An exposed valine, set in a helix among other hydrophobic residues and flanked by glutamates, marks this site on a DUF1398 family protein from Flavobacterium muglaense. The binder is a nanobody. All structures and outcomes here come from computation, with no assay behind them.

Target sequence: MFTLEQIKQAYDKVKTETDFTIYINELIALGIKGYDSMVADGRVVYYSNTDYEVSTDKKYDLLAIAPTANKERFIEYLVMHEGGQSDYFTFCEQAAQCGIYKWRIDITEMTCTYITKDGDALIIEKIN

Starting nanobody: EVQLVESGGGLVQAGGSLRLSCVASGITKLSDFLAWYRQPPGNERDWVATILDDDTYYADSVKGRFTVSRDNAKNTLYLQMNSLEPEDTATYYCWDVQLKIWGQGTLVTVSS

The predicted pose of the binder on its target:
């Protein structure tokens, strides 16, 4: 069973290395299939092929998730964030305002999916 | 080394039109997730338009006047700019969001 400490050790290797592939390979070796970044509080939930999962602590006070998704506005915020024009918390606030409940990194598919409260996949990005 | 190269900028009178092009150097194919940005003189880069697969998205300030499109056979992203206004004056940048590659920019100046 993988632990938050093992995940932190894998992450620390990326901070001292230039190859994100090392991080992904460490997660695969731990049996991690992917992880969900929860917009409302910043928790990251790591999951496997089994029922086992582990969650980080909350990173910030609860954000209200808008009840209706706004895909057009979210695309604007997402492109700006990936272009370096917002920090992580600002992006989470913007995602919440646009109805994004979480985003999921799937290591097998190498995708990042932005998911609404209803479970709809609003945007699917390929990961390099 | 891979770079995106914009072209088509220039000086145009208000009400005029320009078409910008963006190509990737070498054998690199543009991704399915592409954007145009602009940087007005003395200001931050502002998002202008995005194409993701076949869907297009626009900043409110350019809706109805600008059109983003792509030609996969030519490996080229386009921005058609109509009804240009002086506030559209900026350096325009192509951004491949998936590949994380910026272009060098092309200057558009709209005179009143």
């Amino acid at each position: 069973m993988f632990t938050l400490e093992q995940i932190k050790q894998a992450y620390d290797k990326v901070k001292t290395e230039t190859d994100f592939t090392i991080y992904i390979n460490e997660l695969i070796a731990l049996g991690i299939k992917g992880y969900d970044s929860m917009v409302a509080d910043g928790r990251v939930v790591y999951y496997s092929n089994t029922d086992y999962e582990v969650s980080t602590d909350k990173k910030y006070d609860l954000l209200a998730i808008a009840p209706t998704a706004n895909k057009e506005r979210f695309i604007e915020y997402l492109v700006m964030h990936e272009g370096g024009q917002s920090d992580y918390f600002t992006f989470c606030e913007q995602a919440a305002q646009c109805g994004i409940y979480k985003w999921r990194i799937d290591i097998t598919e190498m995708t990042c999916t932005y998911i609404t409260k209803d479970g709809d996949a609003l945007i699917i990005e390929k990961i390099n | 080394e891979v770079q995106l190269v914009e072209s088509g900028g220039g000086l145009v009178q208000a009400g005029g039109s320009l078409r910008l092009s963006c190509v990737a150097s070498g054998i690199t194919k543009l991704s399915d997730f592409l954007a145009w940005y602009r940087q007005p003189p003395g200001n931050e880069r502002d998002w202008v338009a995005t194409i993701l697969d076949d869907d297009t998205y626009y900043a409110d300030s350019v809706k109805g006047r600008f059109t983003v499109s792509r030609d996969n056979a030519k490996n080229t992203l386009y921005l058609q700019m109509n009804s240009l206004e002086p506030e559209d004056t900026a350096t325009y940048y192509c951004w491949d969001v998936q590949l994380k590659i910026w272009g060098q920019g092309t200057l558009v100046t709209v005179s009143s």

Numbering runs sequentially along each chain rather than following an antibody scheme, and every mutation is in the binder. That target valine is Val79, initially covered by binder Phe33, Tyr37, Trp47 and Val97. The binder's CDR2 loop faces target Lys71, Glu72 and Ile75, while CDR3 meets target Glu82, Gly83, Lys126 and Asn128. Each mutant is built on the running best and compared with it.

## Mutant 1

Do Phe33Leu, Asp55Ala and Tyr57Ile cost us anything in predicted binding?

Result: Yes, a great deal, and the starting design stays. In CDR1, Phe33 had packed against target Leu78, Val79 and Glu125. In CDR2, Tyr57 had covered target Lys71, Glu72 and Ile75, while Asp55 grazed Lys71. The mutant cannot be placed reliably, so lost aromatic surface is only a possible cause.

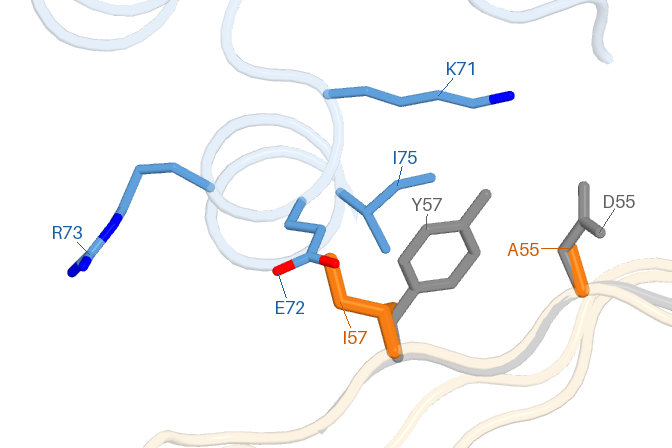
Tyr57Ile and Asp55Ala overlaid on the earlier pose, with old side chains gray, new ones orange, and target Lys71, Glu72, Arg73 and Ile75 blue. Dashes in these pictures mark polar contacts in a single prediction; only those that persist from model to model count as bonds in the text.

## Mutant 2

With Tyr57Phe and Val97Arg, is the binder predicted to become less sticky?

Result: Yes, far less sticky, with no dependable pose. Tyr57 loses only its hydroxyl, whereas CDR3's Val97, formerly against target Val79 and Glu82, becomes long and charged. Arginine may be too large there despite the nearby acid.

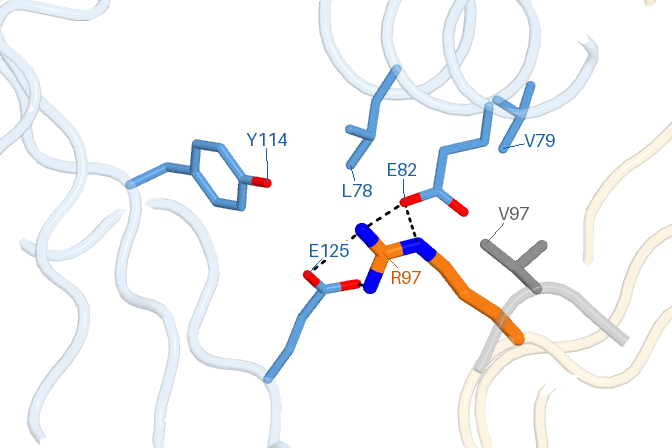
Val97Arg beside target Leu78, Val79, Glu82 and Glu125.

## Mutant 3

Suppose Tyr57Gly and Gln98Thr are swapped in. Is that an upgrade for predicted binding?

Result: Yes, an upgrade, and both enter the running best. Gly57 gives up the tyrosine's contacts. In CDR3, Thr98 still rests against target Lys126 but lacks the backbone hydrogen bond to Asn128. Elsewhere, binder Leu52 gains target Ile123 and binder Trp95 gains target Glu82, although binder Tyr37 and Val97 lose some contact with the helix. Removing the ring may let CDR2 settle differently.

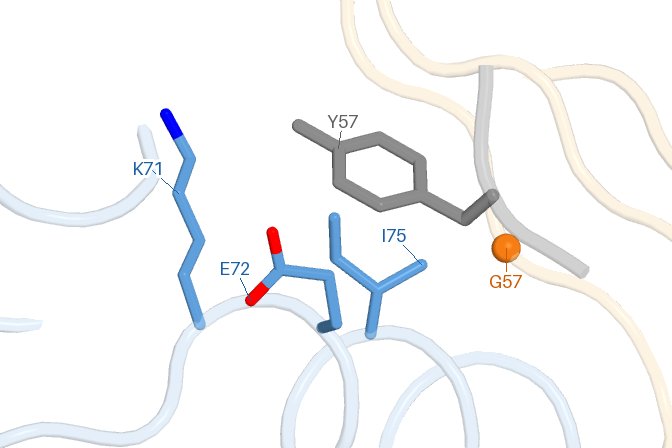
Tyr57Gly beside target Lys71, Glu72 and Ile75.

## Mutant 4

Is the mutant with Asp55Asn, Thr56Arg and Leu99Ala a weaker or stronger predicted partner?

Result: Apparently neither, so the running best stands. Asn55 trades a salt bridge with target Lys71 for a hydrogen bond and meets target Ile75. Arg56 loses a faint touch on target Glu72, and Ala99, like leucine, only brushes target Asn128. A new salt bridge between binder Asp60 and target Arg73 may help balance the exchange.

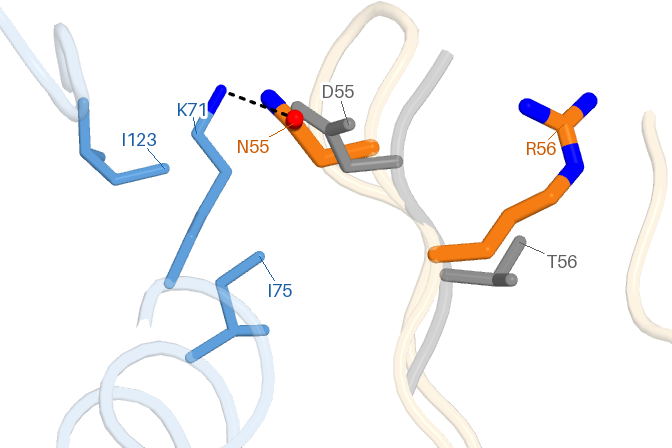
Asp55Asn and Thr56Arg with target Lys71, Ile75 and Ile123.

## Mutant 5

Do Ala35Val, Leu52Asn and Asp55Asn cost any predicted binding?

Result: Yes, much is lost, and no reliable pose emerges. Asp55Asn was tolerated in the previous mutant, so suspicion falls on the others. Asn52 puts a polar group where leucine met target Ile123, and Val35 adds bulk where CDR1's alanine just reached target Val79.

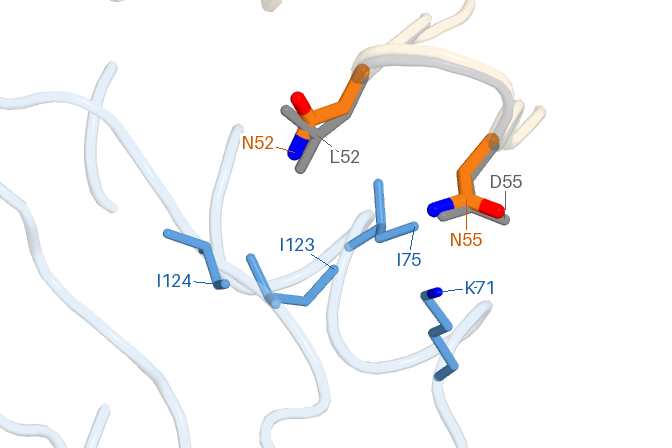
Leu52Asn and Asp55Asn overlaid on the earlier pose, with target Lys71, Ile75 and Ile123.

## Mutant 6

With Val97Phe and Thr98Ser, does the modelled binder become less sticky?

Result: Yes, much less, and its placement becomes uncertain. Val97 had sat against target Glu82 and Thr98 against target Lys126. This second setback with a larger residue 97 suggests limited room, though losing threonine's methyl group could contribute.

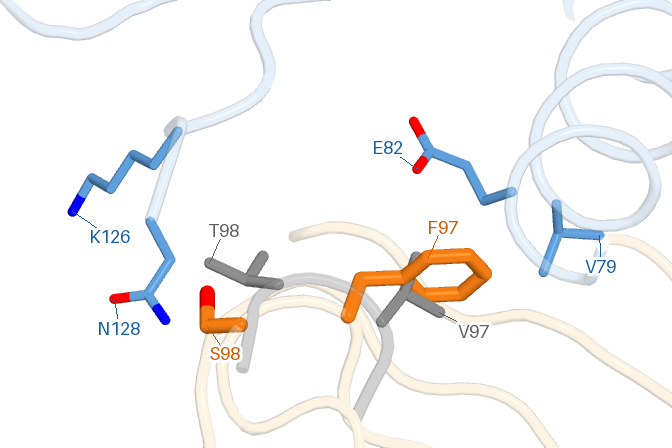
Val97Phe and Thr98Ser overlaid on the earlier pose, with target Val79, Glu82, Lys126 and Asn128.

## Mutant 7

Would swapping in Thr50Ile and Thr56Lys upgrade predicted binding?

Result: No, it is a downgrade. In CDR2, Thr50 touched target Ile75, and isoleucine also reaches target Glu76 and Val79. Lys56 loses a marginal contact with target Glu72, while binder Asp46 gains a hydrogen bond to target Gln85. These mostly added contacts do not explain the decline.

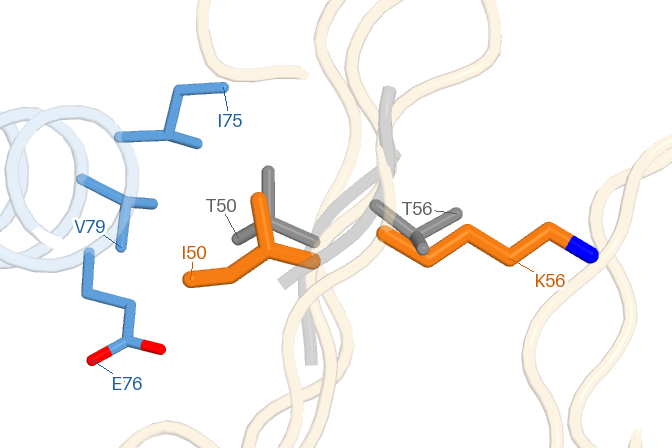
Thr50Ile and Thr56Lys with target Ile75, Glu76 and Val79.

## Mutant 8

Do Leu52Trp and Asp55Glu make a weaker or stronger predicted partner?

Result: Far weaker, it appears, with no trustworthy pose. Leu52 had lain against target Ile123, and Asp55 had paired with target Lys71. Hydrophobicity and charge are preserved but both side chains grow, so crowding is a plausible cause.

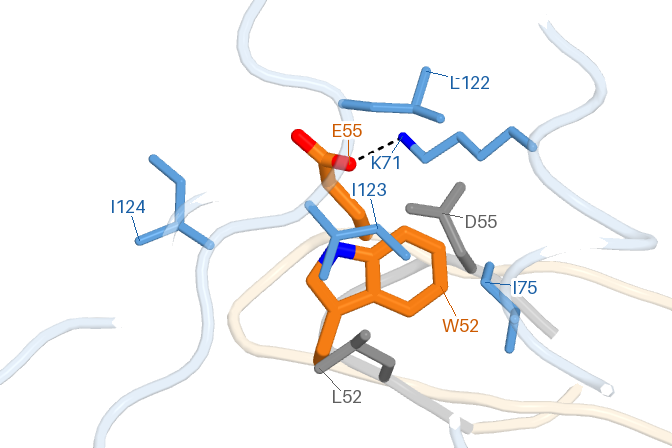
Leu52Trp and Asp55Glu with target Lys71, Ile75 and Ile123.

## Mutant 9

Is there a cost in predicted binding from Asp55Ser and Thr98Gln?

Result: Yes, some is lost. Ser55 replaces the packing and salt bridge at target Lys71 with a hydrogen bond. Gln98 keeps target Lys126 and restores the backbone bond to Asn128. The loss may therefore lie with serine, which, unlike asparagine earlier, gains no contact with target Ile75.

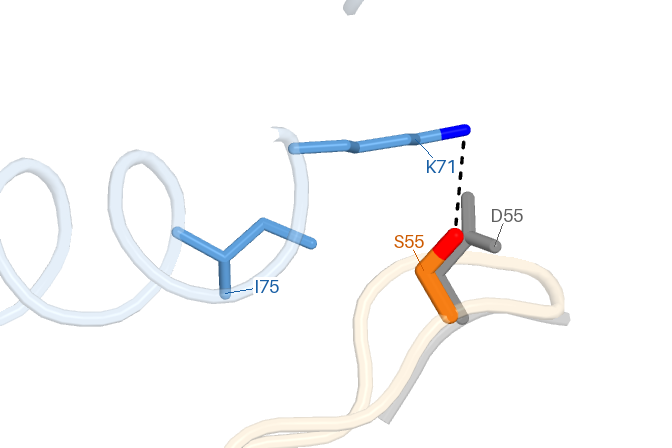
Asp55Ser beside target Lys71 and Ile75.

## Mutant 10

With Val97Met and Lys100Pro, is the binder expected to become less sticky?

Result: Yes, far less, and it cannot be positioned with confidence. Both original CDR3 residues engaged target Glu82, Val97 by packing and Lys100 through a salt bridge. Proline removes that charge and constrains the backbone, while methionine lengthens residue 97. Either could be responsible.

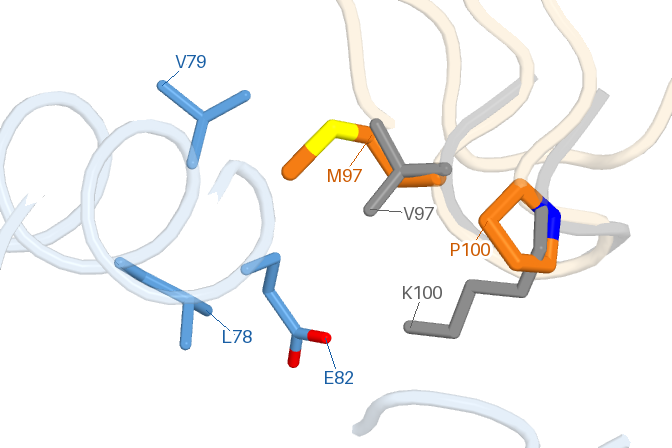
Val97Met and Lys100Pro overlaid on the earlier pose, with target Leu78, Val79 and Glu82.

## Mutant 11

Suppose Leu52Ile and Leu99Asn go in. Is that an upgrade for predicted binding?

Result: Yes, and this becomes the running best. Ile52 keeps target Ile123 and adds Ile75, linking a strand to the helix. Asn99 turns a glancing contact with target Asn128 into a hydrogen bond. Binder Phe33 also gains target Glu82, and binder Asp55 gains target Ile123. Both mutations plausibly help, one through shape and the other through polarity.

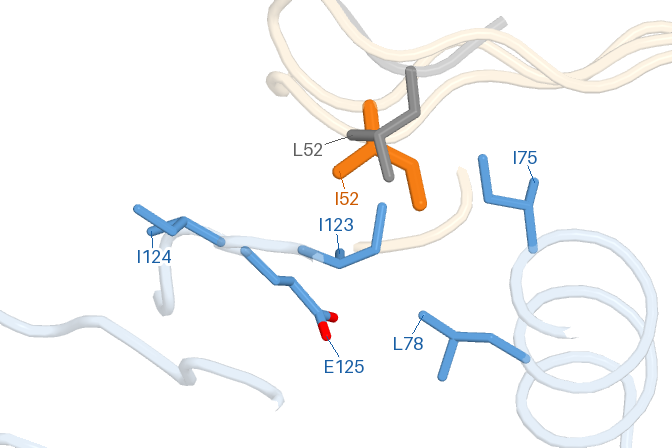
Leu52Ile beside target Ile75, Leu78 and Ile123.

## Mutant 12

Is the mutant with Ile52Leu and Val97Tyr a weaker or stronger predicted partner?

Result: Much weaker, it appears, and its pose is unresolved. Ile52 had spanned target Ile75 and Ile123, but leucine served in earlier running bests. The likelier culprit is tyrosine, another bulky replacement for the valine beside target Glu82.

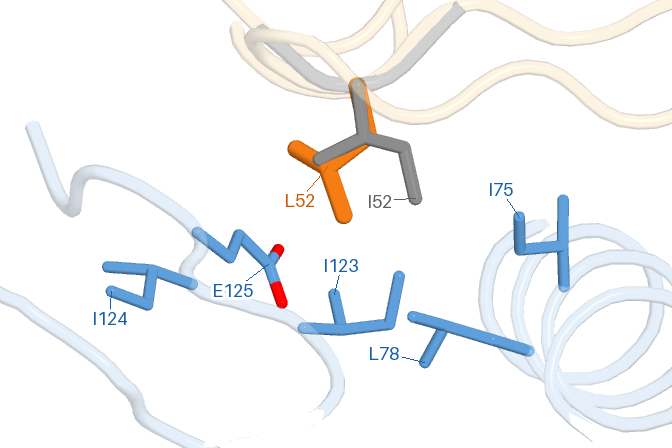
Ile52Leu overlaid on the earlier pose, with target Ile75, Leu78 and Ile123.

## Mutant 13

Do Asp32Tyr, Thr50Phe and Trp95His cost us any predicted binding?

Result: Yes, a large amount. In CDR1, Tyr32 forfeits a salt bridge with target Lys126. In CDR3, His95 keeps target Glu82 but loses tryptophan's contacts with Val79 and Gly83. Phe50 adds target Val79 to Ile75, yet the binder shifts: its Tyr37 gains helix contacts while its Ile52 leaves target Ile123. Redistributing so much bulk may disturb the fit.

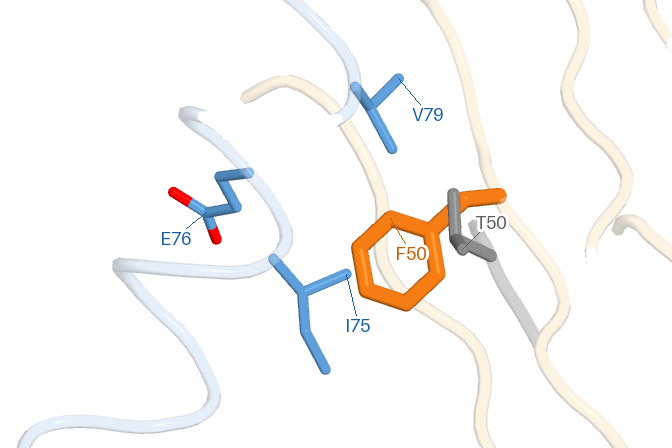
Thr50Phe beside target Ile75, Glu76 and Val79.

## Mutant 14

With Thr28Ser and Asp55Thr, does the modelled binder become less sticky?

Result: Yes, far less sticky. Residue 28, in CDR1, has no lasting target contact in either form. Thr55 still touches target Lys71 but loses the salt bridge and the contact with target Ile123. Binder Ile52 also loses target Ile75. These losses seem to outweigh new packing by binder Tyr37 and Thr50 against target Val79.

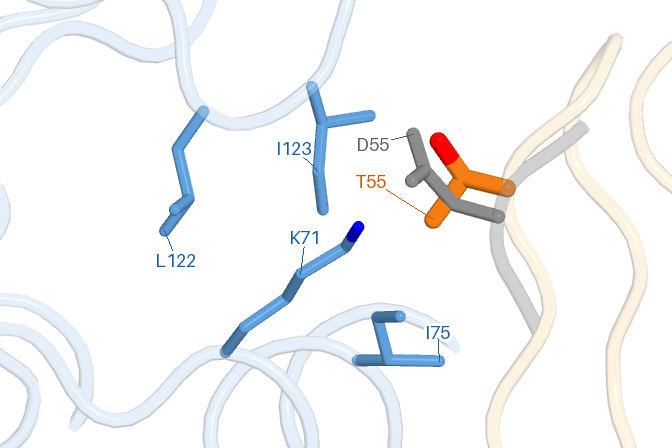
Asp55Thr beside target Lys71, Ile75 and Ile123.

## Mutant 15

Suppose Thr50Val, Asp54Glu and Asp55Thr are swapped in. Is that a predicted upgrade?

Result: Yes, an upgrade, and all three join the running best. Val50 exchanges a hydroxyl for a methyl and reaches target Val79 as well as Ile75. Thr55 again gives up the salt bridge, but now hydrogen-bonds to target Lys71 and packs against both it and Ile75. Residue 54 makes no stable contact before or after. Binder Tyr37 and Asp46 gain hydrogen bonds, while binder Lys63 loses its salt bridge to target Glu72. Threonine's value at 55 seems to depend on its neighbours, perhaps Val50.

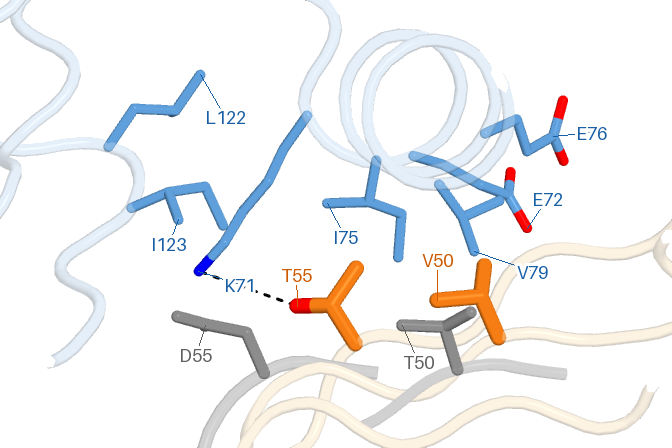
Asp55Thr and Thr50Val with target Lys71, Ile75, Val79 and Ile123.

## Mutant 16

Do Thr55Asp and Thr98Gly make a weaker or stronger predicted partner?

Result: Weaker, it appears. Asp55 recovers the salt bridge with target Lys71, but both it and binder Val50 lose target Ile75, and binder Asp60 approaches the like-charged target Glu76. Gly98 drops the packing against target Lys126 and the backbone bond to Asn128 that Thr98 makes in the running best. Either site could account for the decline.

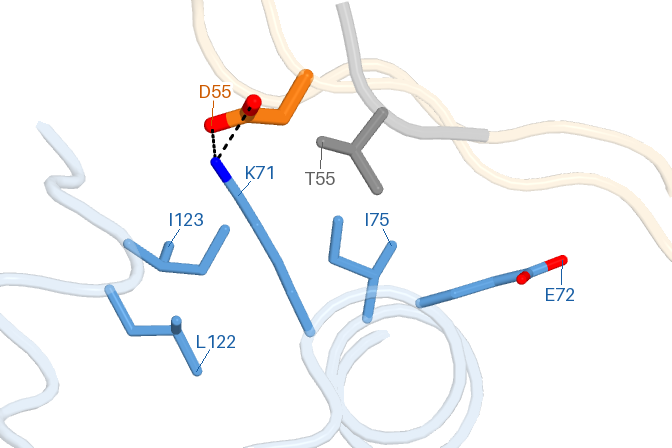
Thr55Asp beside target Lys71, Ile75 and Ile123.

## What the target wants

The overall best is mutant 15, predicted to bind far better than the start, with a confidently modelled interface. It carries Thr50Val, Leu52Ile, Asp54Glu, Asp55Thr, Tyr57Gly, Gln98Thr and Leu99Asn.

Final sequence: EVQLVESGGGLVQAGGSLRLSCVASGITKLSDFLAWYRQPPGNERDWVAVIIDETTGYADSVKGRFTVSRDNAKNTLYLQMNSLEPEDTATYYCWDVTNKIWGQGTLVTVSS

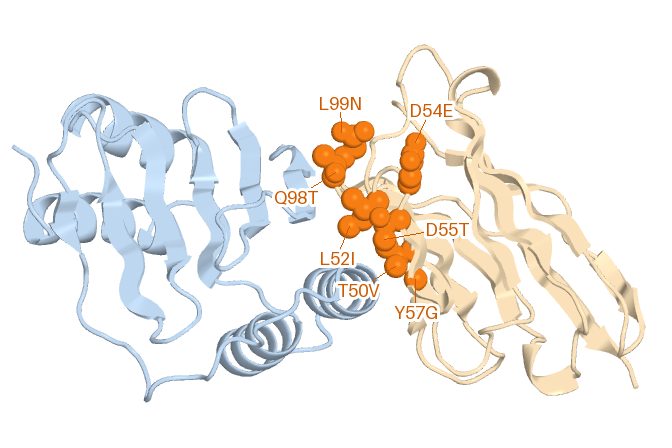
The final complex, with the target pale blue, the binder pale orange and side chains that differ from the start as orange spheres.

The predictions favor a close hydrophobic fit around target Ile75 and Val79. Binder Phe33 and Trp47 supply aromatic cover, with Trp95 further along the helix, while compact, branched Val50 and Ile52 span target Val79, Ile75 and Ile123. Binder position 55 suits a polar residue that engages target Lys71 and also packs, aspartate or threonine depending on its surroundings. Position 57 can do without a side chain.

In CDR3, the predictions favor small Val97 beside target Glu82 and Thr98 against target Lys126 and Asn128. They argue against enlarging binder residue 97, placing polar or very bulky groups at 52, exceeding valine's size at 50, or shrinking the aromatics at 33 and 95. Because the mutations come in groups, each preference remains an inference.